Substitutions in a minibinder against the ribonuclease P protein component

The target is the ribonuclease P protein component from Microbacteriaceae.

Target sequence: MLDKRHRITSAADYKYAVRRGRRSAGGSTVSYFYKNPNGGKPRFGFIVAKTVGNAVTRNRVRRRLKAICHQILTGELGVRGSFSGLDLVIRALPSAADASFDDLRSDVARAVRKAVA

Starting binder sequence: QTKAEVVAAIALDVLDSRGVSEEDIPKLLARILDVAEERGLDDVSEEEIKEIAESVYQELANQ

Computed backbone of the complex, before any changes:
Amino acid sequence: MLDKRHRITSAADYKYAVRRGRRSAGGSTVSYFYKNPNGGKPRFGFIVAKTVGNAVTRNRVRRRLKAICHQILTGELGVRGSFSGLDLVIRALPSAADASFDDLRSDVARAVRKAVA
Amino acid sequence: QTKAEVVAAIALDVLDSRGVSEEDIPKLLARILDVAEERGLDDVSEEEIKEIAESVYQELANQ
């Protein structure tokens, strides 16, 4: 379960990650990420627009992405490095509706590897 | 969902409906978030967010 302390809540932080952060595009998601030089807990944001599907589908995609981000925190994702200061905003593409959990995880892992390299 | 996530999702709905390219989405989305924040993120309605997104789209289209 992804604790609220690891959620991006301000518009300014979303804007900064999207506009000034780095971008990693995958088959099911586009990720925008930025590492705050002051450090801090890693934080995650999720953008799941109506082009992904109905409310049931969007909630399922959000839940899966949250679970994947929790694996970053637990180390289950298998990416080594410091996540200090990471802001990661994950935008679901319409294809996310039909993506497997592993497809979504692969997209996010790619972005996370870039962020910590 | 956080309020910023809701605003961003509604904004993307508008940008997607206008056929905004993937290259332009970050700049427009960031601008929409700026305008929504200036008006008070907790105070903007879904309809206001759509109006902001349309206005921002129109600014780019006129450049």

All structures and binding outcomes described here are computed, and none has been measured.

Round 1 applies Q1M/L12F to the starting design, the initial reference. The binder's Gln1 lies against target Arg62, and its Leu12, in helix 1, against target Ile47 and Arg91. Predicted affinity decreases sharply. Both new residues keep those partners, but binder Glu5 loses target Phe46 and binder Ile25 loses target Arg91. The larger ring may shift the binder, although the two substitutions cannot be separated.

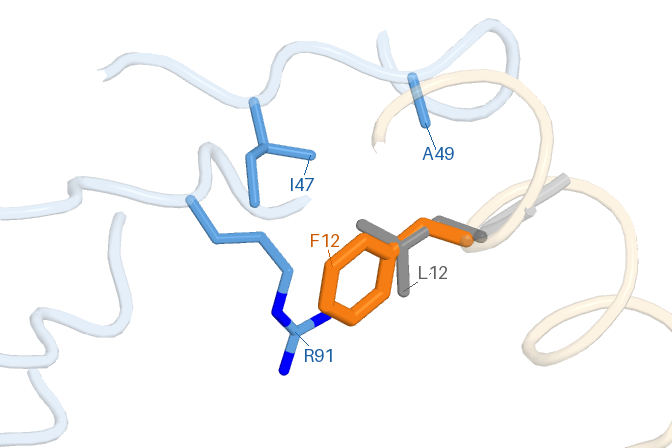
L12F beside target Ile47, Ala49 and Arg91, with the old side chain gray, the new one orange and target residues blue. Dashes in these pictures mark polar contacts in a single prediction; only those that persist from model to model count as bonds in the text.

Round 2 tries E37Y in helix 2, where the glutamate touches target Ala11. The result is a decrease in predicted affinity. Tyrosine touches the same alanine, so the contacts offer no explanation, though giving up a negative charge near a basic surface may matter.

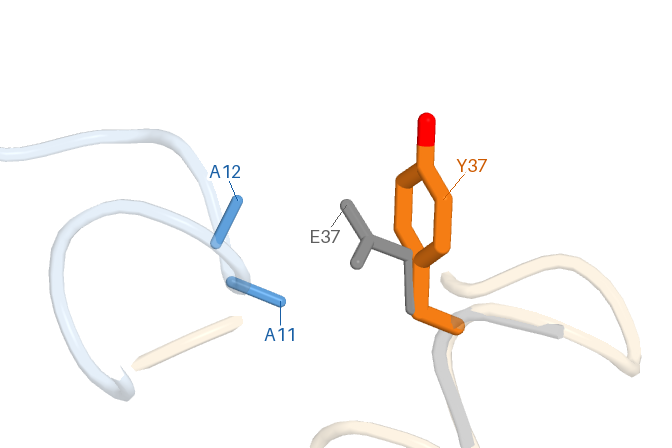
E37Y with target Ala11 and Ala12.

Round 3 makes L29F/L33E in helix 2. Binder Leu29 meets target Val18, while binder Leu33 spans target Ala11, Tyr14 and Lys15. Predicted affinity is essentially unchanged, and the reference stays. The phenylalanine adds contact with target Lys15, which is also the only partner the glutamate retains. A gain at one position could be offsetting a loss at the other.

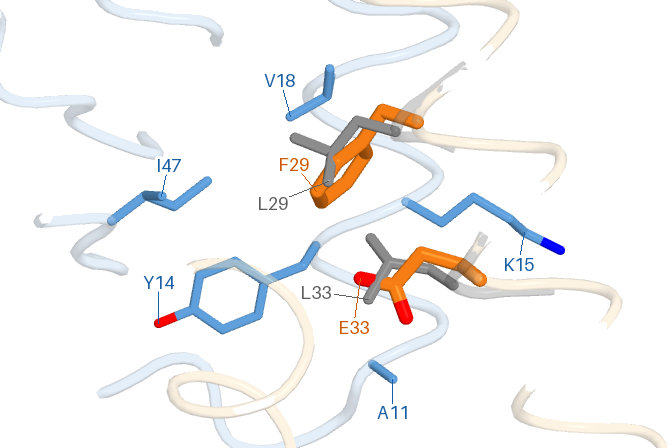
L29F/L33E near target Ala11, Tyr14, Lys15 and Val18.

Round 4 tests E5W in helix 1. The glutamate forms a salt bridge with target Arg7, rests against target Tyr14 and Phe46, and hydrogen bonds to that tyrosine and to the phenylalanine's backbone. There is a large decrease in predicted affinity. The variant cannot be placed reliably on the target, plausibly because a bulky, neutral indole cannot reproduce this polar network.

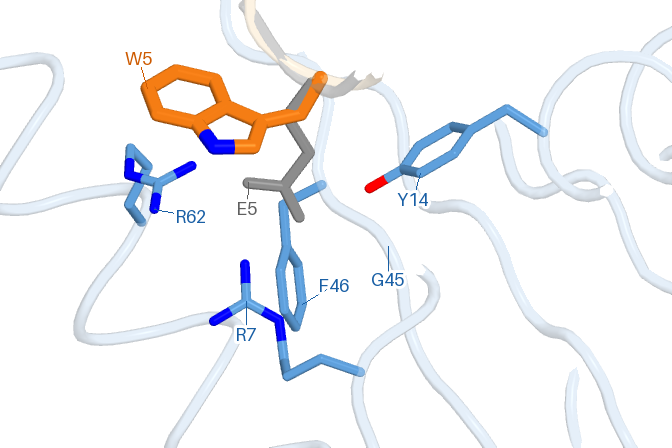
E5W laid onto the reference pose, with target Arg7, Tyr14, Phe46 and Arg62.

Round 5 brings T2N/E5V, changing the same glutamate along with binder Thr2, a loop residue touching target Thr9. Predicted affinity decreases steeply, and the binding mode is uncertain. Valine is much smaller than tryptophan, so lost charge and hydrogen bonding are a possible common cause, but T2N may also contribute.

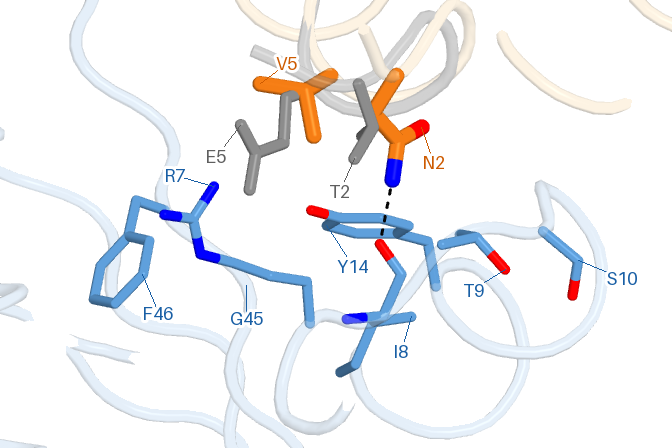
T2N/E5V among target Arg7, Thr9, Tyr14 and Phe46.

Round 6 introduces I25V/A30D in helix 2. The isoleucine contacts target Arg91, and the alanine sits against target Lys15 and Arg19. Predicted affinity decreases greatly, with no dependable structure of the complex to interpret. Aspartate might seem suited to two basic neighbors, but there may be too little room for it. Shortening the isoleucine could also be responsible.

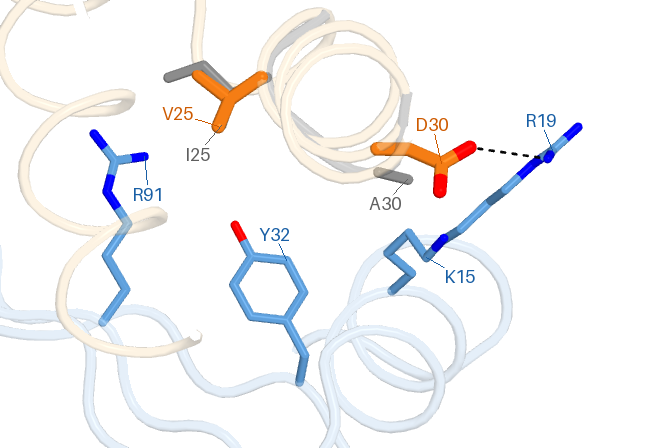
I25V/A30D with target Lys15, Arg19, Tyr32 and Arg91.

Round 7 uses T2S to remove a methyl group from the loop residue beside target Thr9. Predicted affinity increases, and this design becomes the reference. Serine keeps the contact, binder Ala4 gains target Ser10 and Ala11, and binder Leu12 gains target Ala49. Meanwhile binder Gln1 leaves target Arg62 and binder Glu5 leaves target Tyr14. The smaller side chain probably lets the start of helix 1 settle differently.

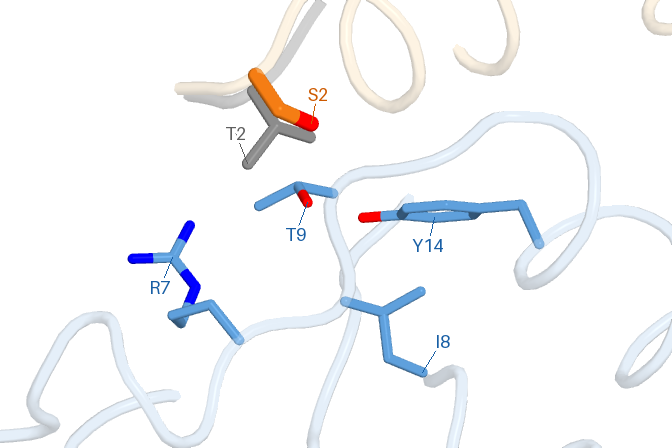
T2S near target Arg7, Ile8, Thr9 and Tyr14.

Round 8 tries E5Y, at a glutamate that now pairs with target Arg7 and Arg62 and touches target Phe46. A large decrease in predicted affinity follows, and no trustworthy pose emerges. Tyrosine can hydrogen bond, but presumably cannot stand in for a carboxylate between two arginines.

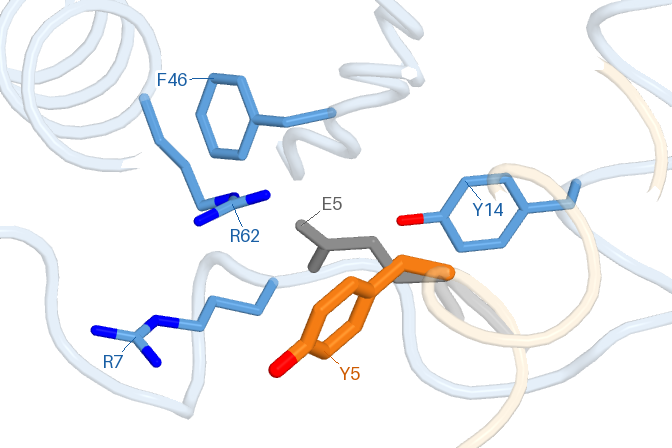
E5Y with target Arg7, Tyr14, Phe46 and Arg62.

Round 9 makes L29I/L33I. In the reference, the first leucine touches target Val18 and the second touches target Tyr14 and Lys15. Predicted affinity decreases. Binder Ile29 has no consistent partner, and binder Ile33 keeps only the lysine. Branching closer to the backbone likely changes their reach, and a new salt bridge from binder Glu37 to target Lys15 appears not to compensate.

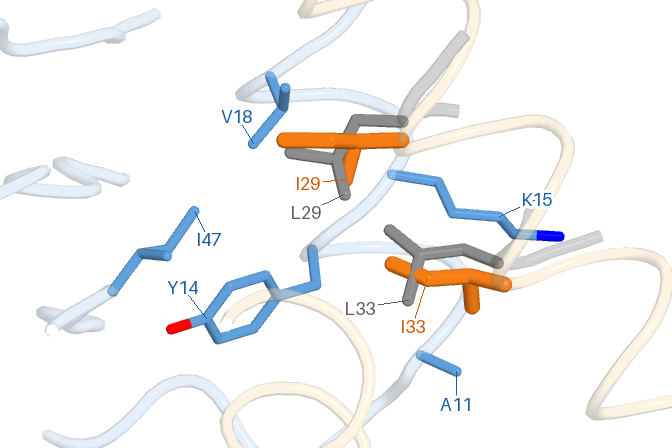
L29I/L33I beside target Ala11, Tyr14, Lys15 and Val18.

Round 10 tests K27R/A30G in helix 2. Both old residues contact target Arg19, and the alanine also meets target Lys15. The pair increases predicted affinity and is carried forward. The new residues only graze those partners, so added contacts do not explain the gain. Glycine may ease a tight approach, which would fit round 6, but neither substitution is tested alone.

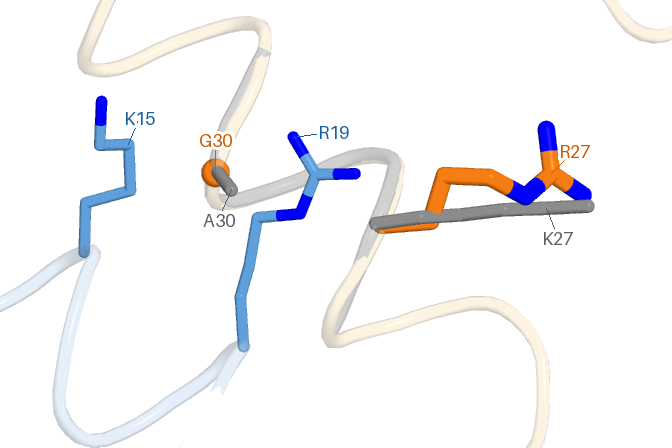
K27R/A30G with target Lys15 and Arg19.

Round 11 applies K3A/D16Q in helix 1. The lysine has no lasting target contact, while the aspartate touches and hydrogen bonds to target Thr51. Predicted affinity increases, making this the new reference. Glutamine preserves both interactions and alanine adds none, so the contacts reveal neither the cause nor which substitution matters. Glutamine's greater helix propensity is one possibility.

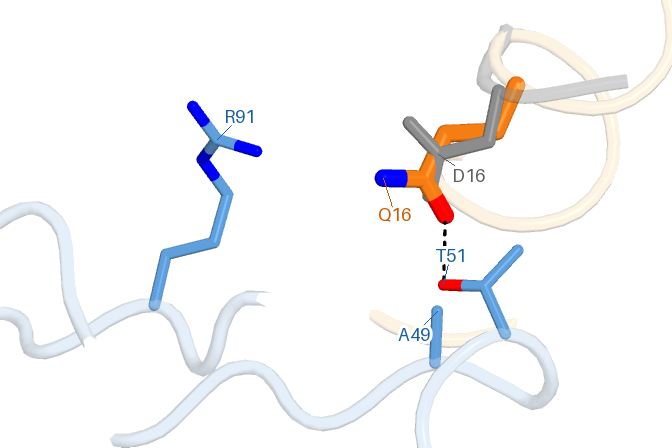
D16Q near target Ala49, Thr51 and Arg91.

Round 12 introduces A8I, where the helix 1 alanine rests on target Ile47. Predicted affinity decreases sharply. The isoleucine reaches target Tyr14 as well, but binder Ala4 loses target Ser10 and binder Glu5 loses target Phe46. Extra bulk probably pushes a closely fitted helix out of position.

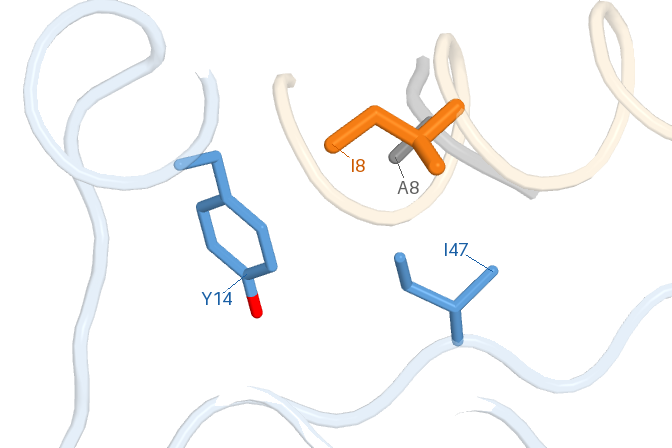
A8I with target Tyr14 and Ile47.

Round 13 makes A4Q one turn earlier, at an alanine nestled among target Ser10, Ala11 and Tyr14. The decrease in predicted affinity is large. Glutamine finds a hydrogen bond to the backbone of target Ile8, yet binder Ser2 loses target Thr9 and binder Glu5 loses its salt bridge to target Arg62. Accommodating the long side chain seems to cost more than the new bond returns.

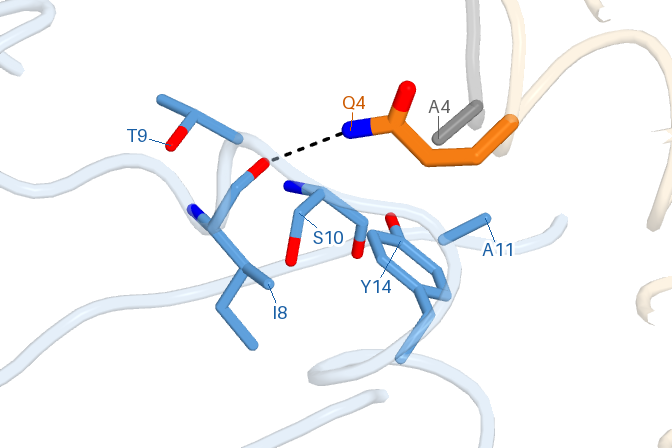
A4Q among target Ile8, Ser10, Ala11 and Tyr14.

Round 14 tries A9F/Q16Y in helix 1. The alanine only brushes target Ile47, Val48 and Ala49, and the glutamine hydrogen bonds to target Thr51. Predicted affinity decreases greatly. The phenylalanine spreads over target Val48, Ala49, Lys50 and Arg58, and the tyrosine hydrogen bonds to target Arg91. However, salt bridges from binder Glu22 to target Arg23 and from binder Glu46 to target Lys50 disappear, suggesting that one or both rings displace the binder.

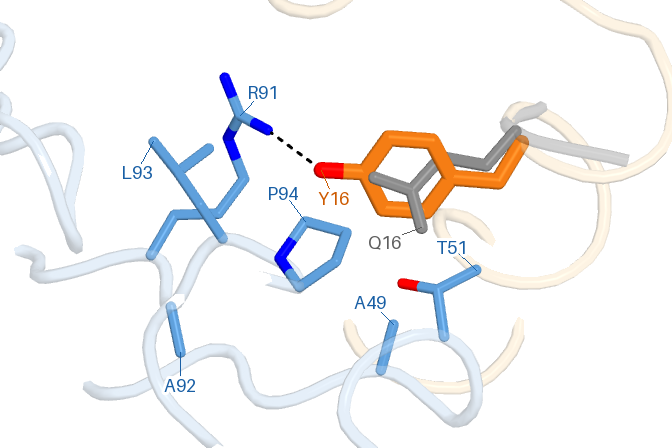
Q16Y beside target Ala49, Thr51 and Arg91.

Round 15 tests L12E/R27K. The leucine lies on target Ile47, Ala49 and Arg91, and the binder's arginine touches target Arg19. Predicted affinity holds about level, so the pair is not kept. Glutamate retains the two nonpolar contacts and forms a salt bridge with target Arg91, while the lysine grazes target Arg19. The cost of burying a charge, or binder Gln16's lost hydrogen bond to target Thr51, may cancel the benefit.

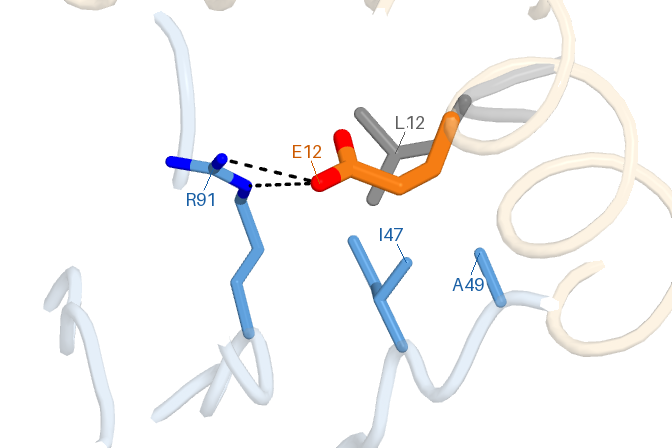
L12E with target Ile47, Ala49 and Arg91.

Round 16 makes L12Q alone, replacing the same leucine against target Ile47, Ala49 and Arg91. Predicted affinity shows no clear change, and leucine stays. Glutamine keeps these partners, suggesting that the site needs a flexible, medium-sized side chain more than a strictly hydrophobic one.

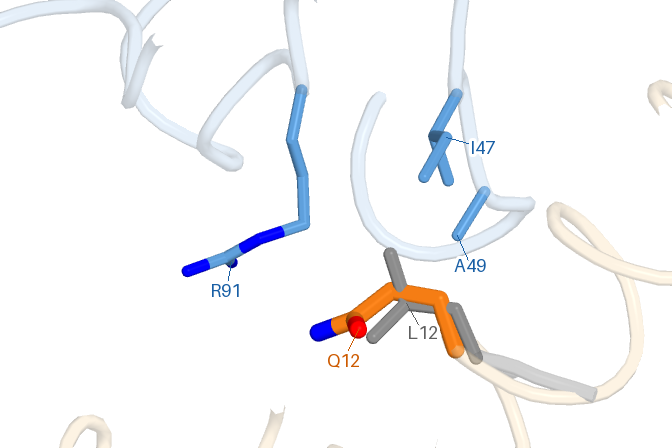
L12Q near target Ile47, Ala49 and Arg91.

Round 17 applies L41I to a binder loop residue touching target Ala11. The substitution leaves predicted affinity about the same and is not adopted. Isoleucine makes the same contact, so this spot appears indifferent to where the chain branches.

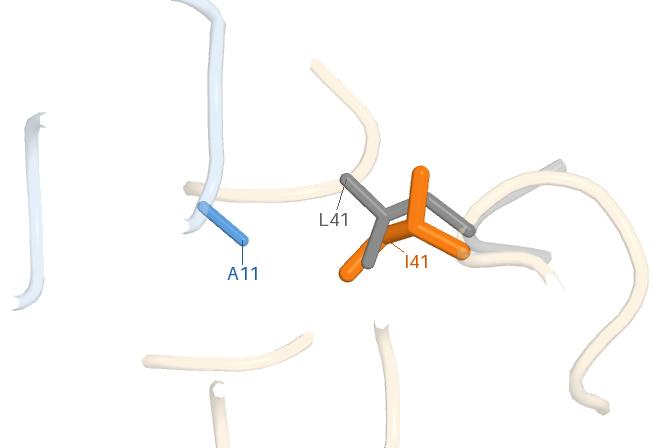
L41I beside target Ala11.

Round 18 tries A4G, removing the methyl group that sits against target Ser10, Ala11 and Tyr14. Predicted affinity decreases. Glycine gives up this packing and forms a backbone hydrogen bond with target Thr9, while binder Glu22 loses its salt bridge to target Arg23. Together with round 13, this suggests a space that is about the size of alanine.

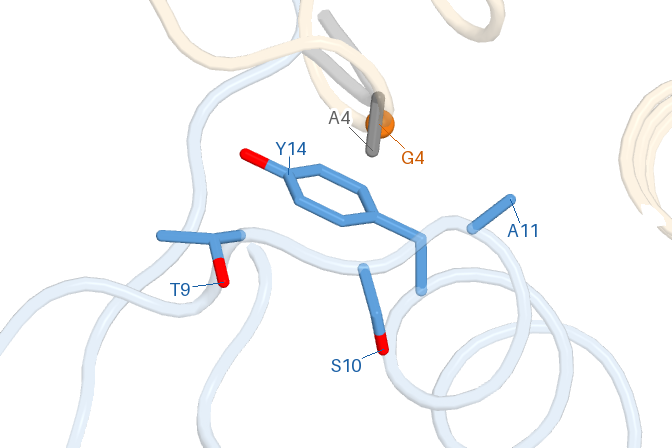
A4G with target Thr9, Ser10, Ala11 and Tyr14.

Round 19 introduces E5D/E37R. Binder Glu5 touches target Phe46 and pairs with target Arg62, and binder Glu37 touches target Ala11. Predicted affinity decreases steeply. Aspartate pairs with target Arg7 instead and hydrogen bonds to target Tyr14 and the backbone of target Phe46, while the new arginine still meets target Ala11. Binder Ala4 loses target Ser10 and Ala11, and binder Glu22 loses target Arg23. The shorter acid may pull helix 1 out of place, or the charge reversal may suit this basic surface poorly.

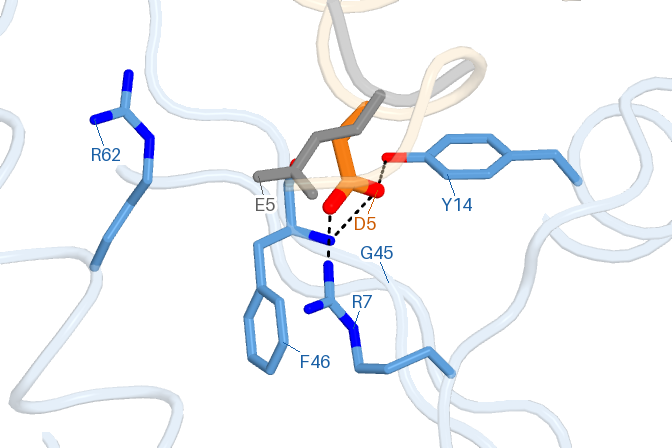
E5D among target Arg7, Tyr14, Phe46 and Arg62.

The best design is the reference from round 11, carrying T2S/K3A/D16Q/K27R/A30G. Its predicted affinity is greatly increased over the start, and its interface is modelled with confidence.

Final binder sequence: QSAAEVVAAIALDVLQSRGVSEEDIPRLLGRILDVAEERGLDDVSEEEIKEIAESVYQELANQ

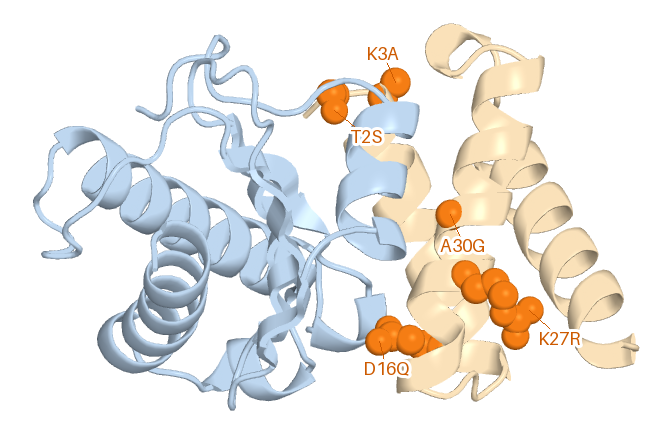
The final complex, with the target pale blue, the binder pale orange and side chains that differ from the start as orange spheres.

The predictions favor a binder whose helix 1 lies close to the target on small side chains: Ser2 at target Thr9, Ala4 among target Ser10, Ala11 and Tyr14, and Ala8 on target Ile47. They also favor glutamate at binder position 5, near target Phe46, Arg7 and Arg62, since every variant replacing it fares much worse. Binder position 12 accepts leucine or glutamine, and glutamate when accompanied by R27K, while binder Gln16 supplies a hydrogen bond to target Thr51.

Beyond helix 1, the favored binder keeps Leu33 across target Ala11, Tyr14 and Lys15, a very small residue at position 30, and Glu37 plus leucine or isoleucine at position 41 beside target Ala11. Its Glu22 pairs with target Arg23 and Arg91, its Asp34 with target Lys15 and its Glu46 with target Lys50, though these three acids are never substituted. The predictions argue against removing Glu5 or Glu37, enlarging positions 4 or 8, and adding aromatic rings along the contact face of helix 1, where extra bulk tends to disturb existing interactions even when it makes new ones.